Q: A single histidine sits among the helices and loops of this site on a putative 5'(3')-deoxyribonucleotidase, and a 74-residue minibinder is modelled against it.

The target sequence is: MKKSIAVDMDGVLADVETHFLNWYNEKNAAHLQRRDIKGKTEAEAFPKPGIVREYASTKGFFSSVPLMPNAVEGLKILNEHFDVFIVSAAMEFPQSLVEKRDWLEMHFPFIHWQQIVFCGSKRVISTDFMIDDHPKNLNPFKGTGLLFEAFHNVDIPHNNRVKSWQEILQYFKLSSS

The starting binder is: MTREERKQAKLAELRRLQEEAVEEARRTGNNRALWRVLGRMSESVPLIGGDELKALLRAAYDAEKQLKQERKQQ

How do the two meet?

A: Binder helix 2 reaches that histidine, target H107, and the target helix carrying E73, K76 and I77. Binder helix 3 lies over target M106, P109 and F110. The structures, and every verdict on whether binding rises, falls or holds, are computed rather than measured. Each variant is made from the baseline, the best design so far, and compared with it.

Q: Binder R36, on helix 2, rests against target E73 and forms a salt bridge with it. Is R36L worth making?

A: Probably not; binding is predicted to fall. The variant has no reliable placement on the target. Leucine can supply nonpolar surface but no positive charge for the glutamate, so the missing salt bridge is the likely cost.

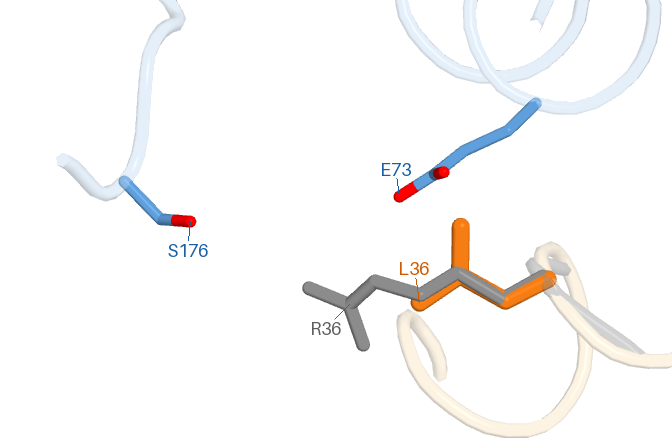
R36L is overlaid on the earlier pose near target E73 and S176, with the old side chain gray, the new one orange and target residues blue. These views use one predicted model apiece and draw its polar contacts as dashes; only those that persist from model to model count as bonds in the text.

Q: One turn away, binder R32 lies against target I77 and hydrogen-bonds to the backbone of target L174. Is R32M better, worse or the same for binding?

A: Worse, by prediction, and no dependable pose emerges. Methionine keeps a long, flexible chain that might suit I77, but it cannot donate a side-chain hydrogen bond. Arginine's charged tip seems to matter here too.

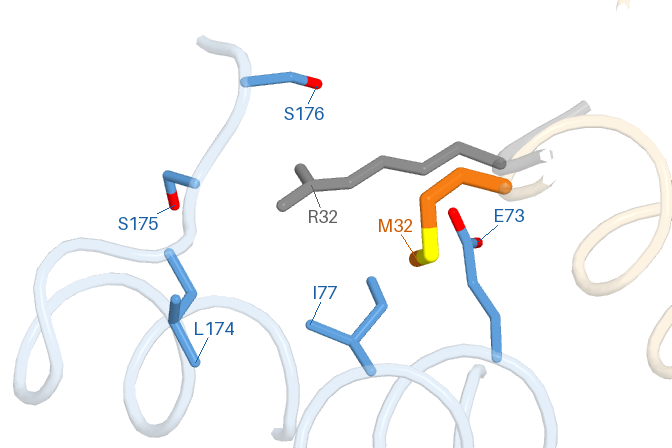
R32M is overlaid on the earlier pose beside target E73, I77 and L174.

Q: Take R36D, E43D and E64M together. Binder R36 pairs with target E73, binder E43 grazes target L67 and N70, and binder E64, on helix 3, forms a salt bridge with target K76 while sitting near target E80. Is this a stronger binder or a weaker one?

A: A weaker one, the predictions say, with no clear docking position. Aspartate at 36 would face another acid, and methionine at 64 cannot pair with the lysine. Either could hurt, though the three mutations cannot be judged separately.

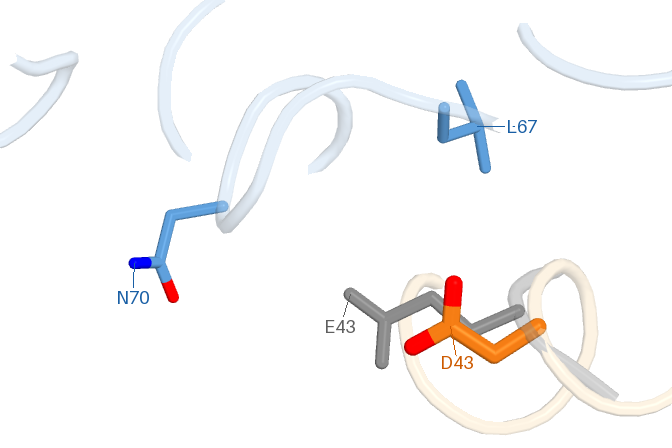
E43D is overlaid on the earlier pose near target L67 and N70.

Q: Does R36H, which puts histidine in place of the arginine paired with target E73, damage the interface?

A: Yes, predicted binding suffers, and the pose is again uncertain. Histidine is polar, but it is shorter and mostly uncharged at neutral pH. Together with the leucine result, this suggests the position needs reach and positive charge.

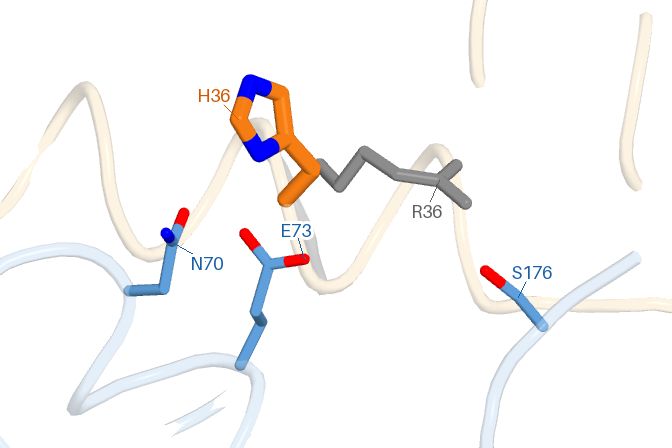
R36H is shown with target N70, E73 and S176.

Q: Binder V45, further along helix 2, touches target H107. If V45I were built, would it beat the baseline?

A: Most likely, yes; it is predicted to bind better. The isoleucine is modelled against target M106 instead. It keeps valine's branched, nonpolar character and adds one carbon, which may let it reach the methionine. V45I joins the baseline.

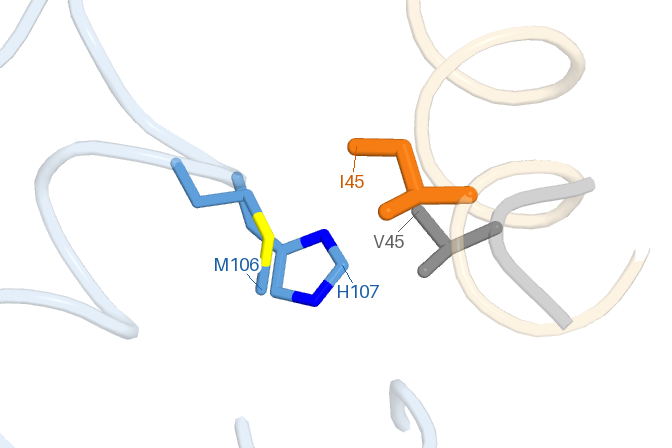
V45I is shown with target M106 and H107.

Q: Consider N31M, L38I and G50I. Binder L38 only brushes target V72, and binder N31 and G50 have no consistent contact with the target. Does this set leave affinity intact?

A: Predicted affinity actually increases. Binder I50 now meets target S63, I38 lightly touches target L67 and V72, and M31 stays clear. The binder also shifts. Its R32 leaves target I77 and L174 for a salt bridge with E73, and its W35 trades target I77 for V72. The added contact or the new seating may explain the gain, but no single mutation can take the credit. All three are carried forward.

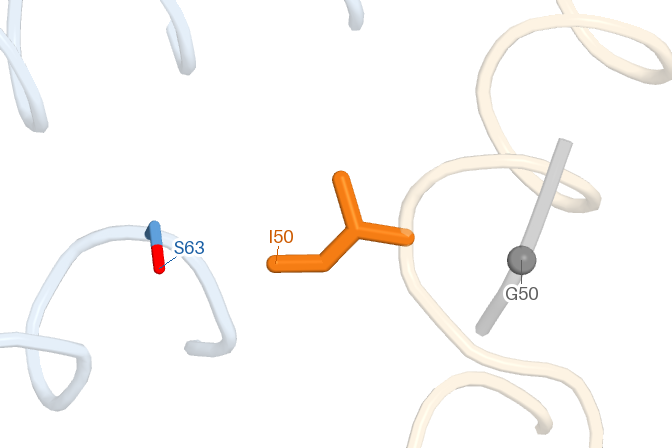
G50I is shown beside target S63, with the old binder overlaid on the new pose.

Q: Binder K54, on helix 3, leans on target M106. Is K54L worth making?

A: Probably not; binding is predicted to fall sharply, and the binder finds no convincing position. Leucine might seem a natural partner for methionine, so the contact alone does not explain this. Perhaps lysine's long, unbranched stem fits where a branched one cannot, with its charge still reaching water.

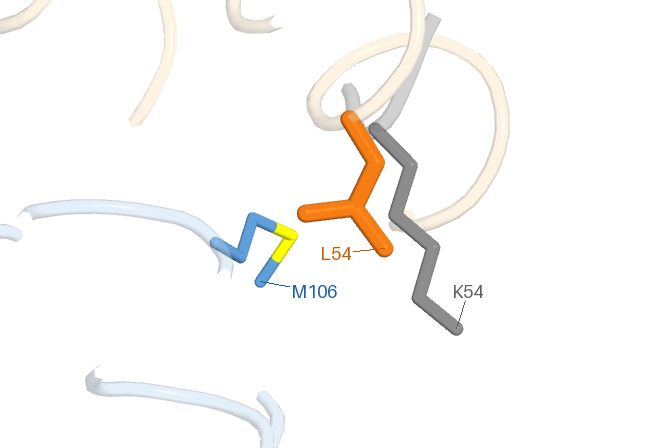
K54L is overlaid on the earlier pose next to target M106.

Q: What about I38F, L53V and E64V? Binder I38 skims target L67 and V72, L53 sits against target M106, and E64 pairs with target K76. Better, worse or the same?

A: Much worse in the predictions, with no trustworthy pose. Phenylalanine may crowd the interface, valine at 53 may fall short of M106, and valine at 64 gives up the salt bridge. How the loss divides among them is unknown.

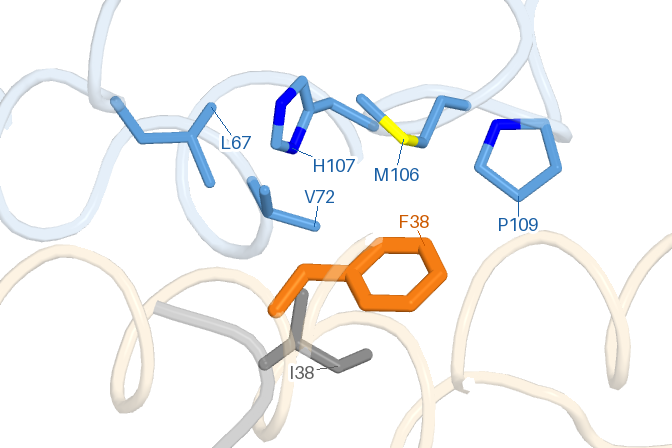
I38F is shown with target L67, V72, M106, H107 and P109.

Q: Binder W35 lies across target V72, E73 and K76. Does W35R make a stronger binder or a weaker one?

A: A far weaker one is predicted, and its placement is unresolved. Tryptophan offers a broad, flat surface to the valine and to the carbon stems of the two charged residues. Arginine probably cannot replace that cover, and it would bring a positive charge close to K76.

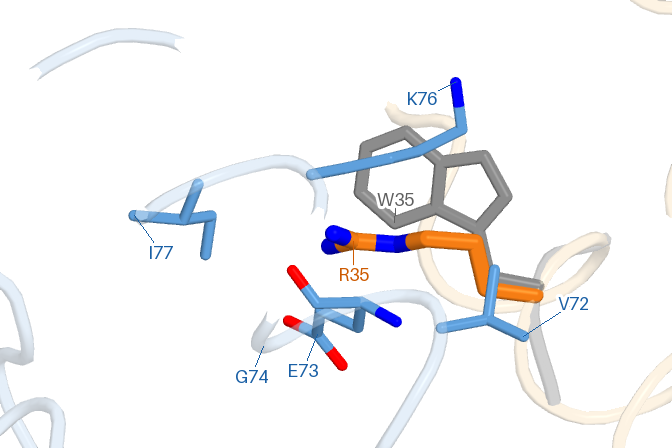
W35R is overlaid on the earlier pose among target V72, E73, K76 and I77.

Q: Binder R32 now pairs with target E73, L53 contacts target M106, and L57 contacts both M106 and H107. Does combining R32Q, L53Y and L57K damage the interface?

A: Yes, binding is expected to suffer badly, and no firm pose results. Glutamine lacks the charge for a salt bridge, tyrosine adds bulk beside M106, and lysine puts a charge where a nonpolar side chain sat. Each is a plausible cause, but none is isolated here.

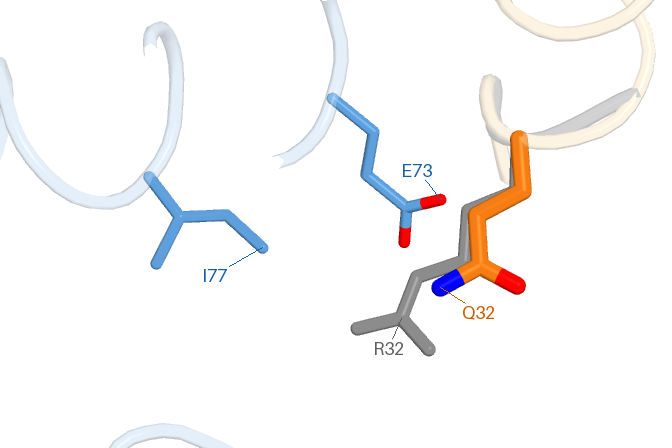
R32Q is overlaid on the earlier pose near target E73 and I77.

Q: Binder A33 and R40, on helix 2, and A55, on helix 3, make no lasting contact with the target. Would a variant with A33P, R40E and A55P beat the baseline?

A: Most likely, yes; the predictions favor it. The new residues make no lasting contact either, but others change. Binder R32 regains target I77, and R36 forms a salt bridge with target E73. Meanwhile binder W35 loses target V72, S42 loses a hydrogen bond to the backbone of target L67, and I45 loses target S64.

Proline usually disrupts helices, so this is no general recipe. The effect looks indirect, perhaps a small adjustment in how the helices sit, and it belongs to the set as a whole. All three enter the baseline.

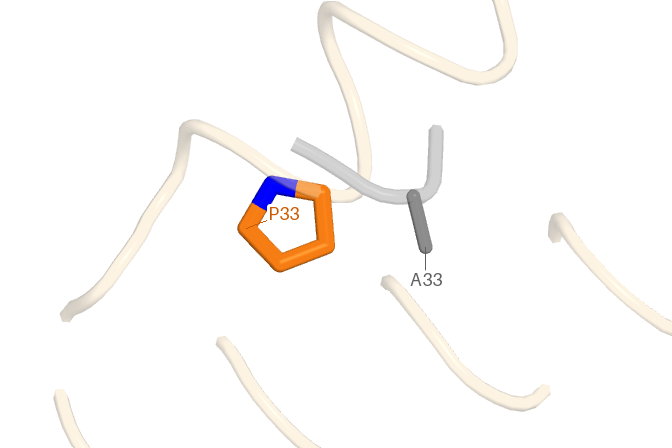
A33P is shown with no target residue close enough to be drawn.

Q: Binder L47, on helix 2, also has no regular contact with the target. Does L47I leave affinity intact?

A: Affinity is actually predicted to rise. The isoleucine stays off the target as well, so contacts do not explain the gain, though altered packing within the binder is one possibility. L47I is kept.

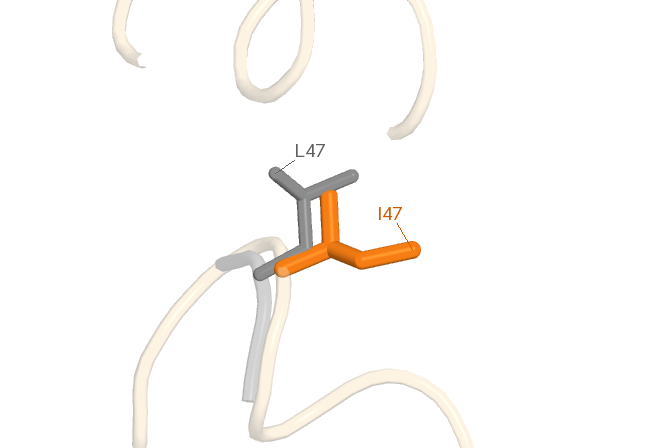
L47I is shown with no target residue near enough to appear.

Q: In this baseline, binder S42 nestles against target L67 and H107, with a backbone-to-backbone hydrogen bond to L67 and another hydrogen bond to H107. Binder I45 now rests on target P66, and L57 on target M106. Are S42M, I45Q and L57Y worth making together?

A: Probably not; a steep fall in binding is predicted, with no credible pose. Serine is small enough to let the two backbones approach, and methionine could push them apart while losing the bond to H107. The more polar glutamine and the larger tyrosine may also disturb the packing, so the blame cannot be assigned.

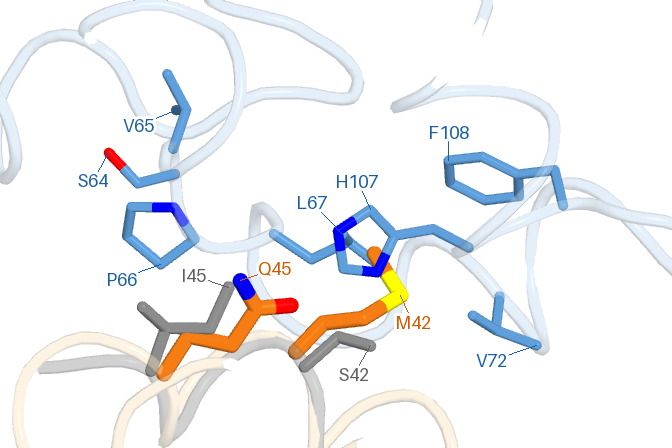
S42M and I45Q are overlaid on the earlier pose near target P66, L67, V72 and H107.

Q: Now R36E, Y61Q and E64D. Binder R36 pairs with target E73, and E64 with target K76. Binder Y61 covers target P109 and F110 and hydrogen-bonds to the backbone of target H107. Better, worse or the same?

A: Far worse, as computed, and the binder's position is in doubt. Glutamate at 36 would repel E73, glutamine removes the aromatic ring, and aspartate keeps the charge at 64 but shortens its reach. Any of these could contribute.

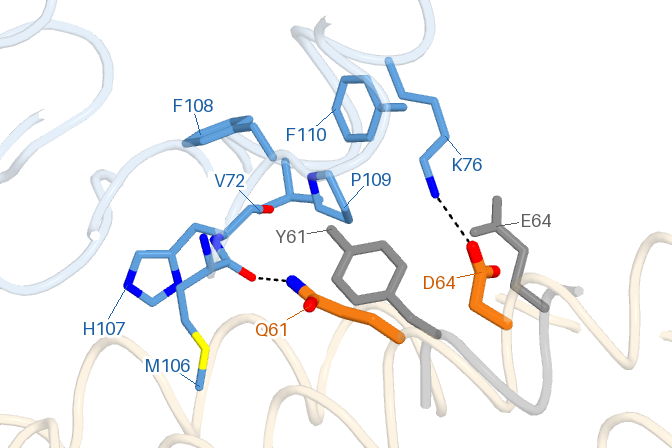
Y61Q and E64D are shown with target K76, H107, P109 and F110.

Q: Y61F alone removes only the hydroxyl from the tyrosine that contacts target H107, P109 and F110. A stronger binder or a weaker one?

A: A much weaker one is predicted. The ring still lies on P109 and F110, but the hydrogen bond to the H107 backbone is gone and the binder shifts. Its R32 loses target E73 and a hydrogen bond to target S176, bonding to the L174 backbone instead. Binder W35 picks up target E80, and S42 picks up target V72. The hydroxyl appears to hold the whole binder in register, which the ring alone cannot do.

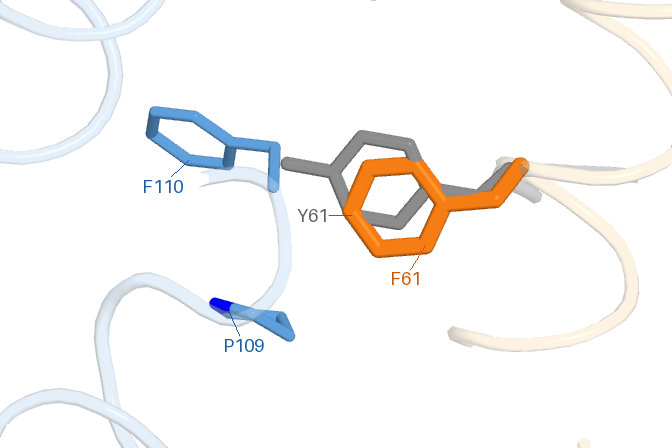
Y61F is shown beside target P109 and F110, with the old binder overlaid on the new pose.

Q: Which design comes out best overall?

A: The one carrying N31M, A33P, L38I, R40E, V45I, L47I, G50I and A55P. It is predicted to bind far better than the start, with a confidently modelled interface.

Its sequence is: MTREERKQAKLAELRRLQEEAVEEARRTGNMRPLWRVIGEMSESIPIIGIDELKPLLRAAYDAEKQLKQERKQQ

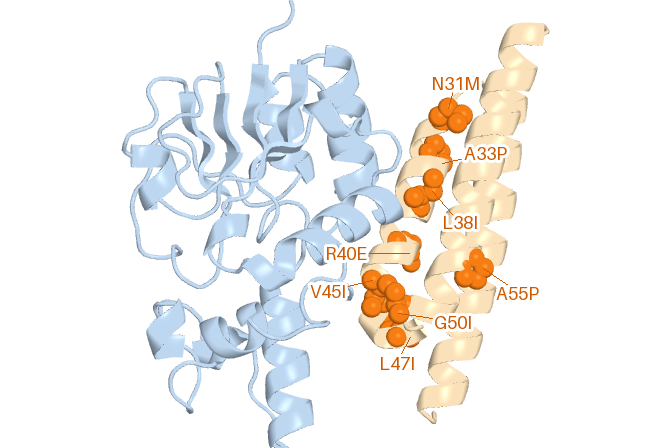
The whole final complex is shown with the target pale blue, the binder pale orange and the side chains that differ from the start as orange spheres.

Q: What does this target want from a binder?

A: The predictions favor long, positively charged side chains at binder 32 and 36, both paired with target E73, and a broad aromatic at 35 over target E73 and K76. They favor tyrosine at 61, with its ring on target P109 and F110 and its hydroxyl at the H107 backbone. Lysine suits 54, against target M106, and isoleucine suits 45, which ends up on target P66.

The evidence is less direct for positions changed only in groups. There, the modelled interface favors a small polar residue at binder 42 beside target L67 and H107, aliphatic residues at 38 and 57 against target V72 and M106, and glutamate at 64 for target K76.

The predictions argue against neutral or acidic replacements for the two arginines, arginine at 35, leucine at 54 and loss of the hydroxyl at 61. Positions away from the target are worth exploring too, since predicted gains arise there without any direct contact.